# A Nanobody on the Strand Face of a DUF493 Domain

The surface in question is a patch of β-strand and neighbouring loop on a DUF493 domain-containing protein from Pseudomonadota. Oily side chains run through its middle, and several basic ones stand around them. A nanobody covers this patch mainly with its three variable loops, the CDRs.

Target sequence: MVGPPSPLSFPTDYPVKVVGRPEDGFRARVHSIVLRHAPALDAERVTERPSANGKYVSISYVLVAESRAQIEALIAELQACDGVMMLL

Starting nanobody: EVQLLESGGGLVQPGGSLRLSCAASGRLSDFLGMAWFRQAPGKERELVSEIYNKGETNYADSVKGRFTISRDNSKNTLYLQMNSLKPEDTAVYYCNADEYLGDEPVDYWGQGTLVTVSS

In silico complex, binder last:
């Protein structure tokens, strides 16, 4: 068996961190995508942080994932989003 | 843990060219950004050029049109092609990379390679 198996139970907390440059519209585009896929997202479970070197901003979400398909669709759309440099 | 090793510096006449290399011990695909900095005697270290993981590049005004940054992920190497060199380009050139580990980027620096432009 290679790697850990897929999550076996839903709903589950799903942490994701989105890293990009602090450019106009980046935060709004990322938030819009996340809310479409996880509309019940608790605002208290979102944090934003500039990097120490000032080059990047990270937006951390802890969303409640309802299915594997939801997670895969969210990740695919975030990866295609302008300004997203890395998902963690 | 990441080690960066610069090479390719040396003595060159004004108008000459040099190509600097920075070999990384880690995968370049793990870095958010890489850059060349330089420090001339008695001056602060300054950014020369940078390249981000999605390919965007930036250059200091003093080197635009003369220097080209590039990277080769298969060789884990960052390059700086320096053309039309001037005495003002004399400096120790440093490779820099940042990698996101956990919650913060971590900067790595090479030891530097000396470039001297003199007639």
């Amino acid at each position: 068996m290679v790697g850990p198996p897929s999550p076996l139970s839903f709903p589950t907390d799903y942490p994701v961190k989105v890293v990009g440059r602090p450019e106009d519209g980046f935060r709004a585009r990322v938030h819009s995508i996340v809310l479409r896929h996880a509309p019940a997202l608790d605002a208290e479970r979102v944090t934003e942080r500039p990097s120490a070197n000032g080059k990047y901003v990270s937006i951390s979400y802890v969303l409640v994932a309802e299915s594997r398909a939801q997670i895969e669709a969210l990740i695919a759309e975030l990866q295609a989003c302008d300004g997203v440099m890395m998902l963690l | 843990e990441v080690q960066l090793l610069e090479s390719g510096g040396g003595l060159v006449q004004p108008g000459g060219s040099l190509r600097l290399s920075c070999a990384a011990s880690g995968r370049l695909s793990d870095f958010l950004g890489m850059a060349w900095f330089r420090q001339a005697p008695g001056k602060e270290r300054e950014l020369v050029s940078e390249i981000y993981n999605k390919g965007e590049t930036n250059y200091a005004d003093s080197v635009k049109g003369r220097f080209t940054i590039s990277r080769d992920n298969s060789k884990n190497t960052l390059y700086l092609q320096m053309n039309s060199l001037k005495p003002e380009d004399t400096a120790v050139y440093y490779c820099n990379a940042d990698e996101y580990l956990g919650d913060e980027p971590v900067d790595y620096w090479g030891q530097g390679t000396l470039v001297t432009v003199s007639s």

Residues are numbered sequentially along each chain shown, not by an antibody scheme. On the target, Val19, Met85, Met86 and Leu88 supply the oily surface, Tyr56 adds an aromatic ring, and Lys17, Arg21, Arg49 and Lys55 supply positive charge. The starting binder meets the oily part with Leu32 in CDR1, Tyr52 in CDR2 and Tyr100 in CDR3. Its acidic residues face the basic ones: Glu50 and Asp98 pair with Lys55, Glu56 with Arg21, Asp103 with Lys17, and Glu104 with Arg49.

Structures and outcomes here are computed, not measured; each verdict on binding reflects how a structure prediction model judged the modelled interface. Every mutant is built on the current lead, the best design so far, and its mutations are kept only if it is predicted to surpass that lead.

## Tyr100Trp

Binder Tyr100, in CDR3, lies against target Val19 and Leu88 and hydrogen-bonds to Ser58. The mutation exchanges one aromatic side chain for a larger one.

With Tyr100Trp, the binder may well bind the target more avidly, so the mutant becomes the current lead and Trp100 is carried forward. The modelled tryptophan keeps Val19 and Leu88 and adds contact with Tyr56 and Ser58, though the hydrogen bond to Ser58 is gone. The likely reason is that a broader aromatic surface suits this largely oily ground.

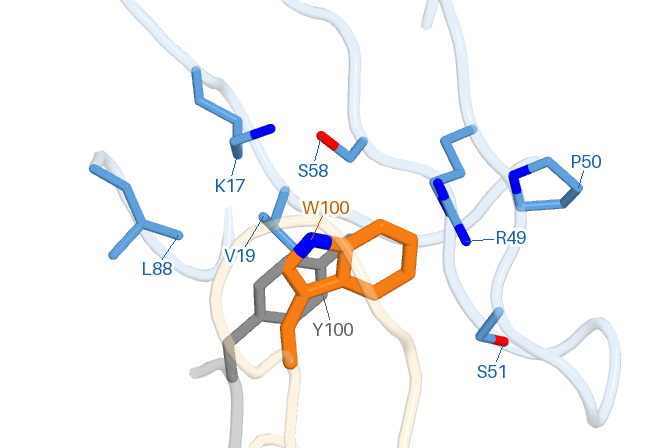
Tyr100Trp, with the old side chain in gray, the new one in orange and target residues, including Val19, Ser58 and Leu88, in blue. Each close-up shows one of several predicted models, with close polar atoms joined by dashes; the discussion ignores those that don't recur across predictions.

## Tyr52Pro

Binder Tyr52, in CDR2, rests against target Arg21, Tyr56 and Met85 and hydrogen-bonds to Arg21. Proline is smaller, has no aromatic ring and carries no hydroxyl.

Following Tyr52Pro, this binder is expected to bind the target less tightly, and the current lead stands. Pro52 keeps only slight contact with Arg21 and Met85. Elsewhere, binder Glu50 gains a salt bridge with Arg21, and Lys54 a hydrogen bond to the backbone of Gln79. These gains apparently do not make up for the tyrosine's lost contacts.

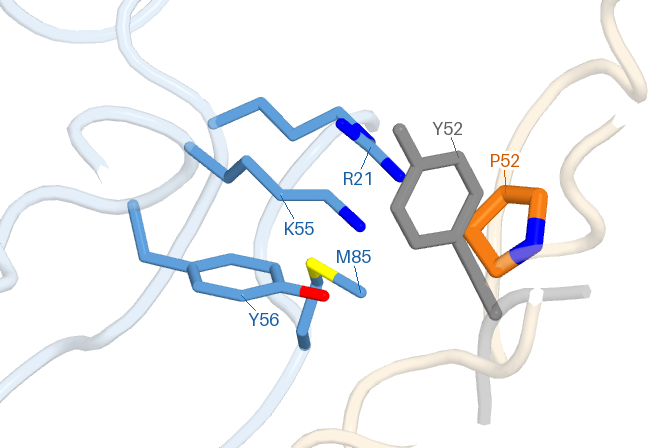
Tyr52Pro beside target residues Arg21, Lys55, Tyr56 and Met85.

## Gly33Asp

Binder Gly33, in CDR1, has no side chain to offer and makes only light contact with target Tyr56. Aspartate brings a negative charge close to Lys55.

With Gly33Asp, the binder likely ranks alongside the current lead, which is kept. Asp33 does form a salt bridge with Lys55, and binder Lys54 gains a hydrogen bond to the backbone of Gln79, but Leu32 loses its contact with Val19. Perhaps the new polar contacts and the lost oily one roughly cancel.

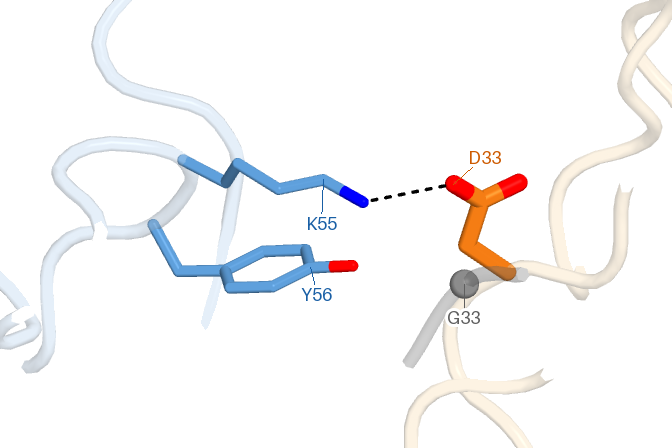
Gly33Asp beside target residues Lys55 and Tyr56.

## Leu32Trp

Binder Leu32, in CDR1, sits among target Val19, Tyr56, Met85 and Met86. The mutation keeps the position oily but makes the side chain much bulkier.

With Leu32Trp, the binder may well bind the target far less avidly, and leucine stays in the current lead. The model does not settle on a dependable placement for Trp32, so there are no new contacts to interpret. One inference is that the space filled by leucine cannot easily take so large a side chain.

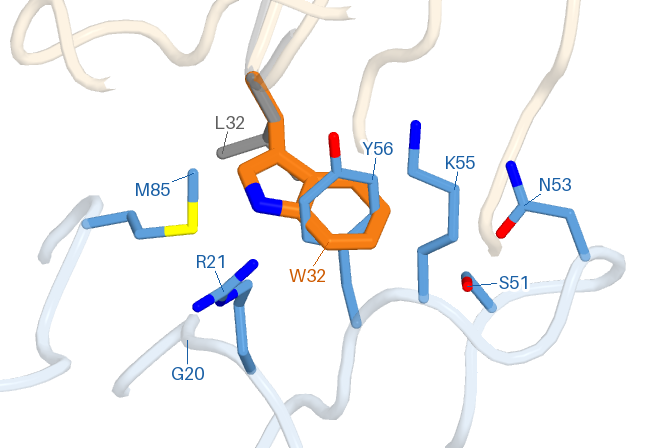
Leu32Trp, with the mutant laid onto the earlier design's pose, near target residues Tyr56 and Met85.

## Asn53Gln

Binder Asn53, in CDR2, hydrogen-bonds through its side chain to the backbone of target Met85 and also lies against that residue. Glutamine has the same amide group on a chain one carbon longer.

Following Asn53Gln, this binder is predicted to bind the target less tightly, leaving the current lead in place. Gln53 only grazes Met85 and the hydrogen bond disappears; binder Leu32 also loses contact with Val19. Since the chemical group is unchanged, the added length is the probable culprit.

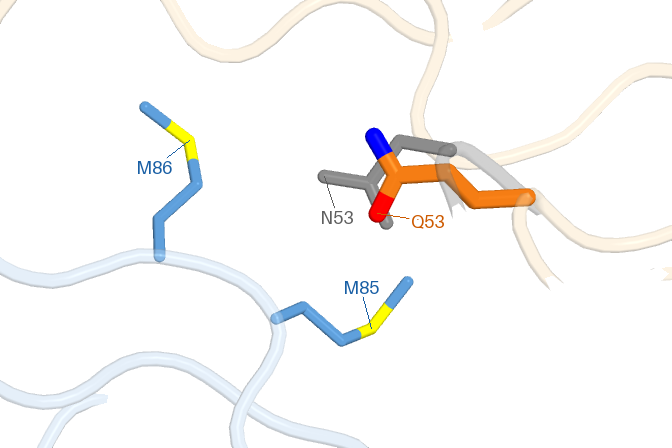
Asn53Gln beside target residues Met85 and Met86.

## Glu50Asp + Tyr52Phe + Asp98Val + Pro105Val

Four binder positions change together. Glu50 forms a salt bridge with target Lys55. Tyr52 contacts Arg21, Tyr56 and Met85 and hydrogen-bonds to Arg21. Asp98, in CDR3, pairs with Lys55, hydrogen-bonds to Tyr56 and lies against its ring. Pro105, also in CDR3, touches Ser51.

With these four mutations, the binder likely ranks far below the current lead, which is unchanged. None of the new side chains is placed with confidence. Losing the charge of Asp98 next to a lysine may well contribute, but this mutant cannot divide the blame among its mutations.

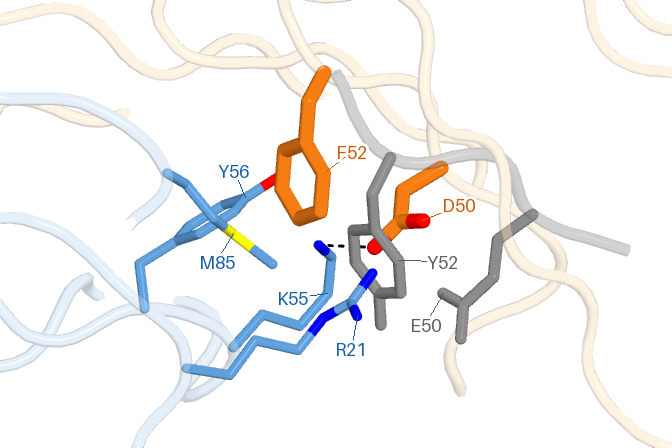
Tyr52Phe and Glu50Asp beside target residues Arg21, Lys55, Tyr56 and Met85.

## Leu32Tyr

Binder Leu32 comes up again, still in contact with target Val19, Tyr56, Met85 and Met86. Tyrosine replaces a compact oily side chain with a ring bearing a polar hydroxyl.

With Leu32Tyr, the binder may well bind the target much less avidly, so Leu32 is retained. The position of Tyr32 is too uncertain to yield contacts. As with tryptophan, a bulky ring seems poorly suited to leucine's place.

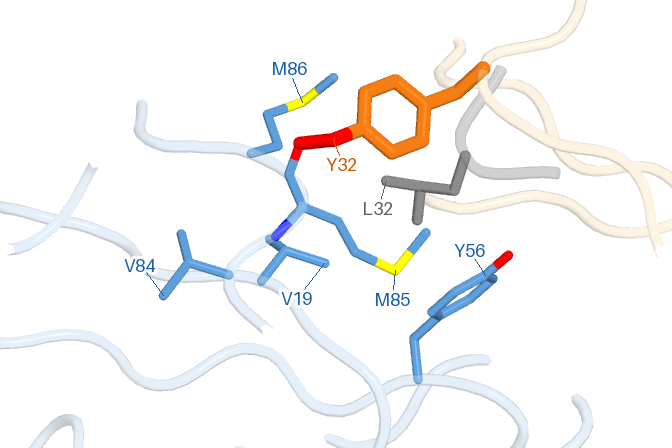
Leu32Tyr beside target residues Val19, Tyr56, Met85 and Met86.

## Leu32Ile + Asn53Ser + Lys54Arg + Asp103Asn

Binder Leu32 touches target Val19, Tyr56, Met85 and Met86. Asn53 hydrogen-bonds to the backbone of Met85 and lies against it, and Lys54 also rests on Met85. Asp103, in CDR3, forms a salt bridge with Lys17, while its own backbone hydrogen-bonds to Arg49. Three of the replacements are conservative in character; Asp103Asn removes a charge.

Following this set of mutations, the binder is expected to bind the target far less tightly, and none is adopted. The model gives no trustworthy arrangement for the four new residues. Asparagine cannot form the salt bridge to Lys17, which may matter, but the effects remain entangled.

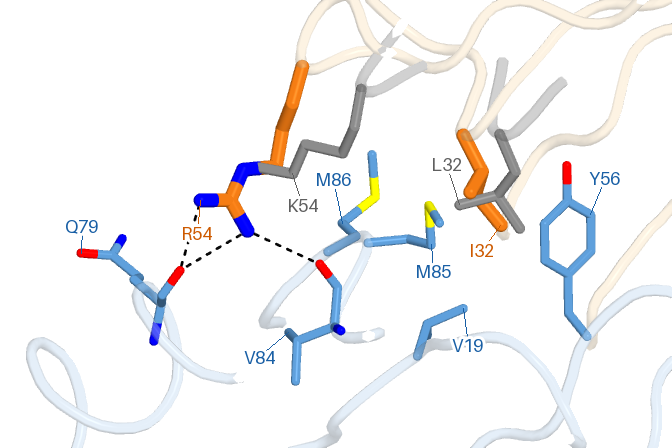
Leu32Ile and Lys54Arg near target residues Val19, Tyr56, Gln79 and Met85.

## Leu32Phe + Lys54Trp + Trp100Asp + Gly102Gln

Binder Leu32 again contacts Val19, Tyr56, Met85 and Met86 on the target, and Lys54 contacts Met85. Trp100 covers Val19, Tyr56, Ser58 and Leu88. Gly102, in CDR3, has no lasting contact with the target.

With these mutations, the binder likely ranks far below the current lead, which keeps all four original residues. No reliable pose emerges for the replacements. A charged aspartate in place of Trp100 is a poor match for oily Val19 and Leu88, a plausible factor, though its share cannot be isolated.

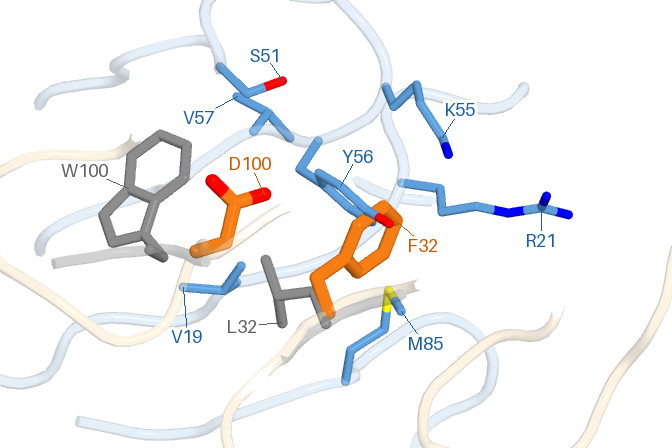
Trp100Asp and Leu32Phe, with the mutant laid onto the earlier design's pose, near target residues Val19, Tyr56 and Met85.

## Gly102Trp

Binder Gly102 makes no steady contact with the target. This mutation, now on its own, puts a large aromatic side chain there.

With Gly102Trp, the binder may well bind the target just as before, and the current lead retains glycine. Trp102 reaches Lys17 and Leu88 only lightly, while the neighbouring Trp100 picks up contact with Val57. The added bulk probably finds too little target surface to matter.

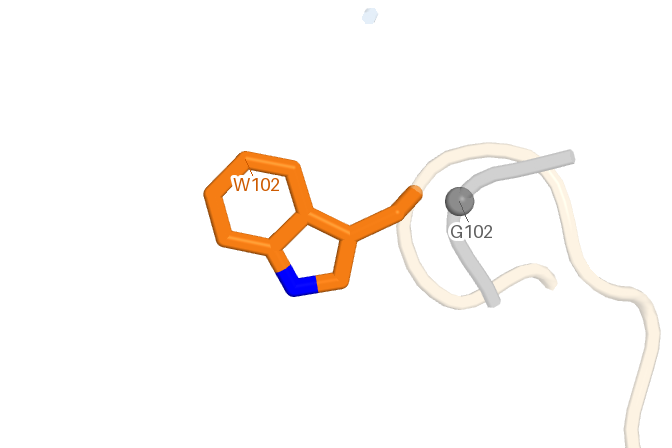
Gly102Trp, with no target residue close enough to be drawn.

## Tyr52Thr

Binder Tyr52 lies against target Arg21, Tyr56 and Met85 and hydrogen-bonds to Arg21. Threonine keeps a hydroxyl but is much smaller and has no ring.

Following Tyr52Thr, this binder is predicted to bind the target less tightly, and the current lead keeps its tyrosine. Thr52 holds on to Met85 alone, although binder Glu50 gains a salt bridge with Arg21. As with proline, the loss of the aromatic side chain's reach is the likely cost.

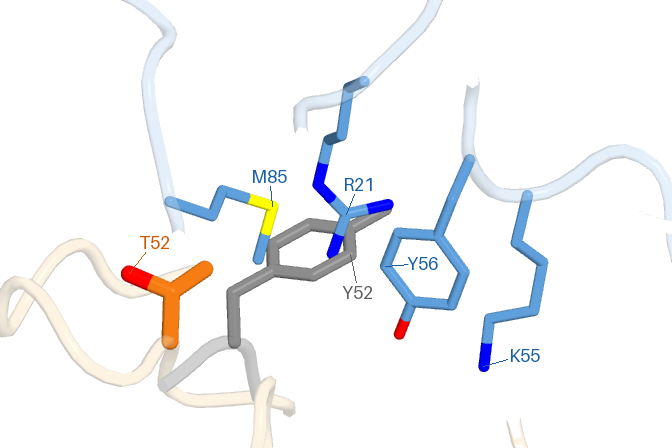
Tyr52Thr beside target residues Arg21, Lys55, Tyr56 and Met85.

## Pro105Tyr

Binder Pro105, near the end of CDR3, touches target Ser51. Tyrosine offers an aromatic ring and a hydroxyl at the same point.

With Pro105Tyr, the binder likely ranks above the current lead; it takes over that role, and Tyr105 joins Trp100. The new side chain contacts Ser51, Asn53 and Tyr56 and hydrogen-bonds to Asn53. Greater size combined with polarity plausibly explains the gain on this mixed stretch of loop.

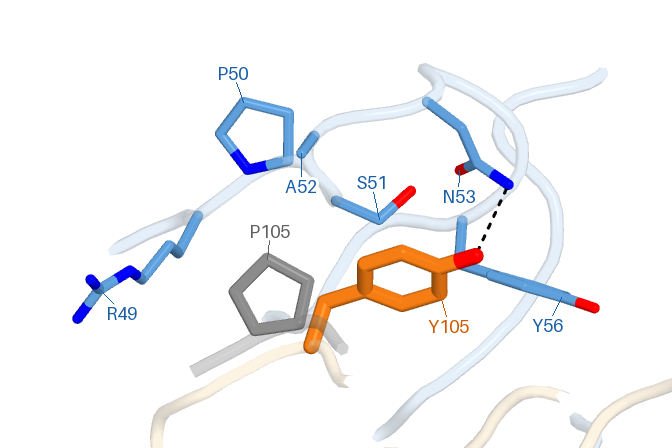
Pro105Tyr beside target residues Ser51, Asn53 and Tyr56.

## Asn58Glu

Binder Asn58, at the edge of CDR2, comes only lightly against target Arg21. Glutamate places a negative charge near that positive one.

With Asn58Glu, the binder may well bind the target about as avidly as before, so asparagine remains in the current lead. Glu58 forms the salt bridge with Arg21. The backbone of binder Gly33 gains a hydrogen bond to Tyr56 and Glu50 gains contact with Lys55, while Tyr52 loses contact with Lys55. The contacts alone do not explain why these gains bring no predicted benefit.

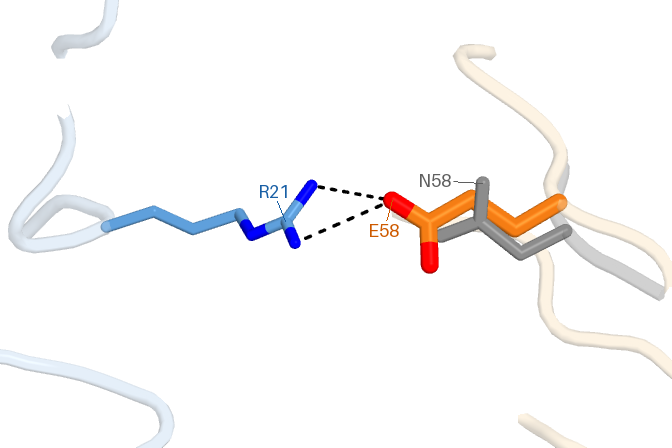
Asn58Glu beside target residue Arg21.

## Asp98Leu

Binder Asp98 forms a salt bridge with target Lys55, hydrogen-bonds to Tyr56 and lies against it. Leucine is of similar size but oily and uncharged.

Following Asp98Leu, this binder is expected to bind the target far less tightly, and Asp98 stays. Leu98 has no dependable modelled position. The simplest inference is that an uncharged side chain cannot answer Lys55.

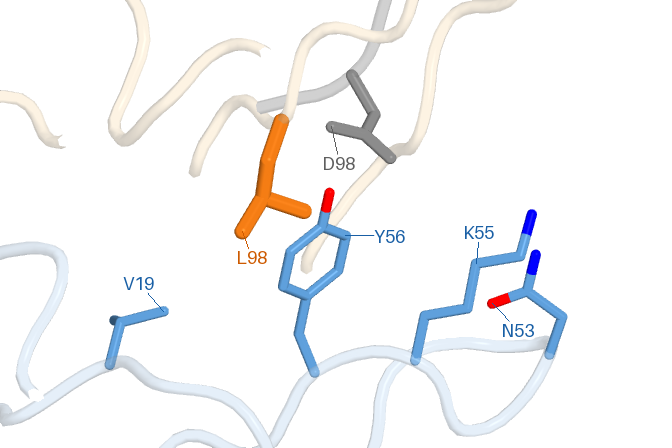
Asp98Leu beside target residues Val19, Asn53, Lys55 and Tyr56.

## Asp98Trp

The same binder aspartate, with the same links to target Lys55 and Tyr56, is now replaced by a large aromatic residue.

With Asp98Trp, the binder likely ranks far below the current lead, which is again unchanged. Trp98, too, is left without a settled pose. Like leucine, it lacks the negative charge that would pair with Lys55, and its size seems to offer no remedy.

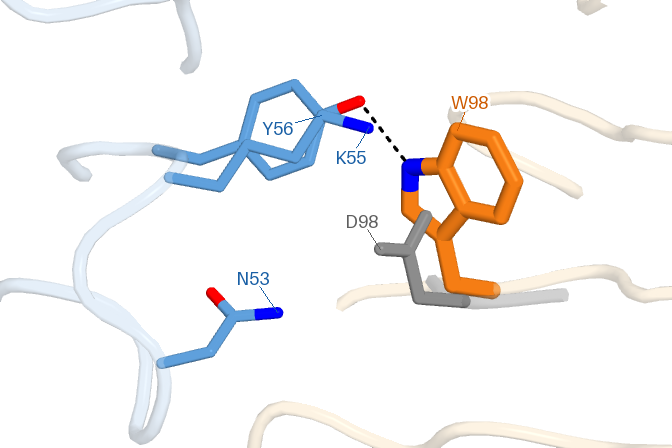
Asp98Trp beside target residues Asn53, Lys55 and Tyr56.

## Asp30Asn + Gly33Ala + Glu104Asp + Tyr105Ala

Binder Asp30, in CDR1, lightly touches target Met86, and Gly33 does the same to Tyr56. Glu104 has no steady contact in the current lead. Tyr105 touches Ser51, Asn53 and Tyr56 and hydrogen-bonds to Asn53.

With these four mutations, the binder may well bind the target more avidly, and all four enter the new lead. Asn30 now lies firmly against Met86, and Ala33 still only brushes Tyr56. Asp104 contacts Ala52 and hydrogen-bonds to its backbone, while Ala105 keeps only Tyr56. Elsewhere on the binder, Lys54 gains a hydrogen bond to the backbone of Val84, Trp100 reaches Met86, and Asp103 pairs with Arg49. In exchange, Leu32 loses Val19 and Met86, and Glu50 loses its salt bridge with Lys55. The new contacts around residues 30 and 104 may outweigh what Tyr105 gave up, but no single mutation can be credited.

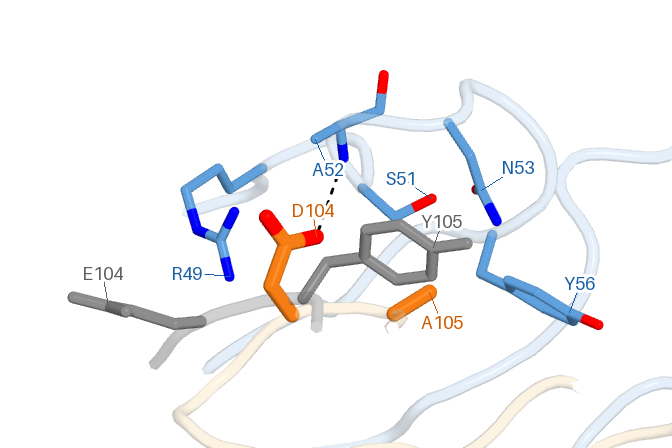
Tyr105Ala and Glu104Asp beside target residues Arg49, Ser51, Ala52, Asn53 and Tyr56.

## The best design

This last mutant is the overall best, predicted to bind far more tightly than the starting nanobody, with moderate confidence in its modelled interface. It differs from the start by Asp30Asn, Gly33Ala, Tyr100Trp, Glu104Asp and, by way of tyrosine, Pro105Ala.

Final design: EVQLLESGGGLVQPGGSLRLSCAASGRLSNFLAMAWFRQAPGKERELVSEIYNKGETNYADSVKGRFTISRDNSKNTLYLQMNSLKPEDTAVYYCNADEWLGDDAVDYWGQGTLVTVSS

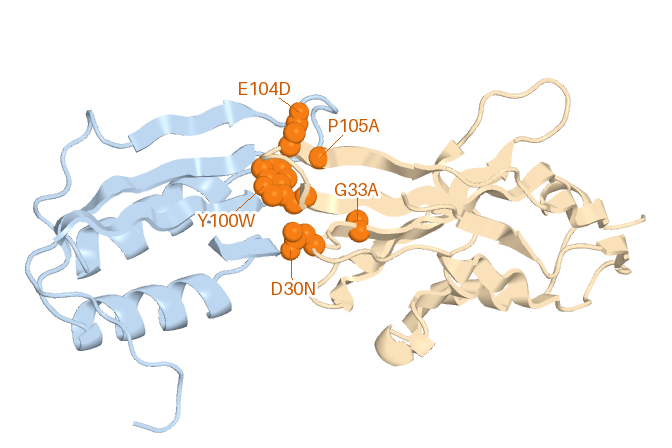
The whole final complex, with the target in pale blue, the binder in pale orange and the side chains that differ from the start as orange spheres.

## What this target wants from a binder

The predictions favor a large aromatic side chain at binder position 100, where tryptophan covers Val19, Ser58, Met86 and Leu88. They favor leucine at 32: tryptophan and tyrosine each fare much worse alone, while isoleucine and phenylalanine were seen only in groups that failed to improve on the lead. Tyrosine suits 52, where it spans Arg21 and Met85; proline and threonine both cost predicted affinity.

Polar residues need equal care. Asp98 is the clearest case, since its negative charge faces Lys55 and both single replacements without that charge are predicted to be far weaker. Asn53 appears to have the right length to hydrogen-bond to the backbone of Met85. Glu56 opposite Arg21, and Asp103 opposite Lys17 and Arg49, fit the same pattern of charge, but Glu56 was never varied and Asp103 only within a group.

Other positions leave more room or more doubt. Aspartate at 33, tryptophan at 102 and glutamate at 58 change little, so a new contact, even a salt bridge, is no guarantee of a predicted gain. At 105, tyrosine improves on proline by itself, yet alanine appears in the best design; its own effect is unknown, as are those of Asn30, Ala33 and Asp104.

For this surface, then, the predictions favor keeping a broad aromatic residue over the oily strands, a compact leucine beside it and acidic side chains facing the lysines and arginines. They advise against bulky rings at 32, uncharged residues at 98 and shortened side chains at 52.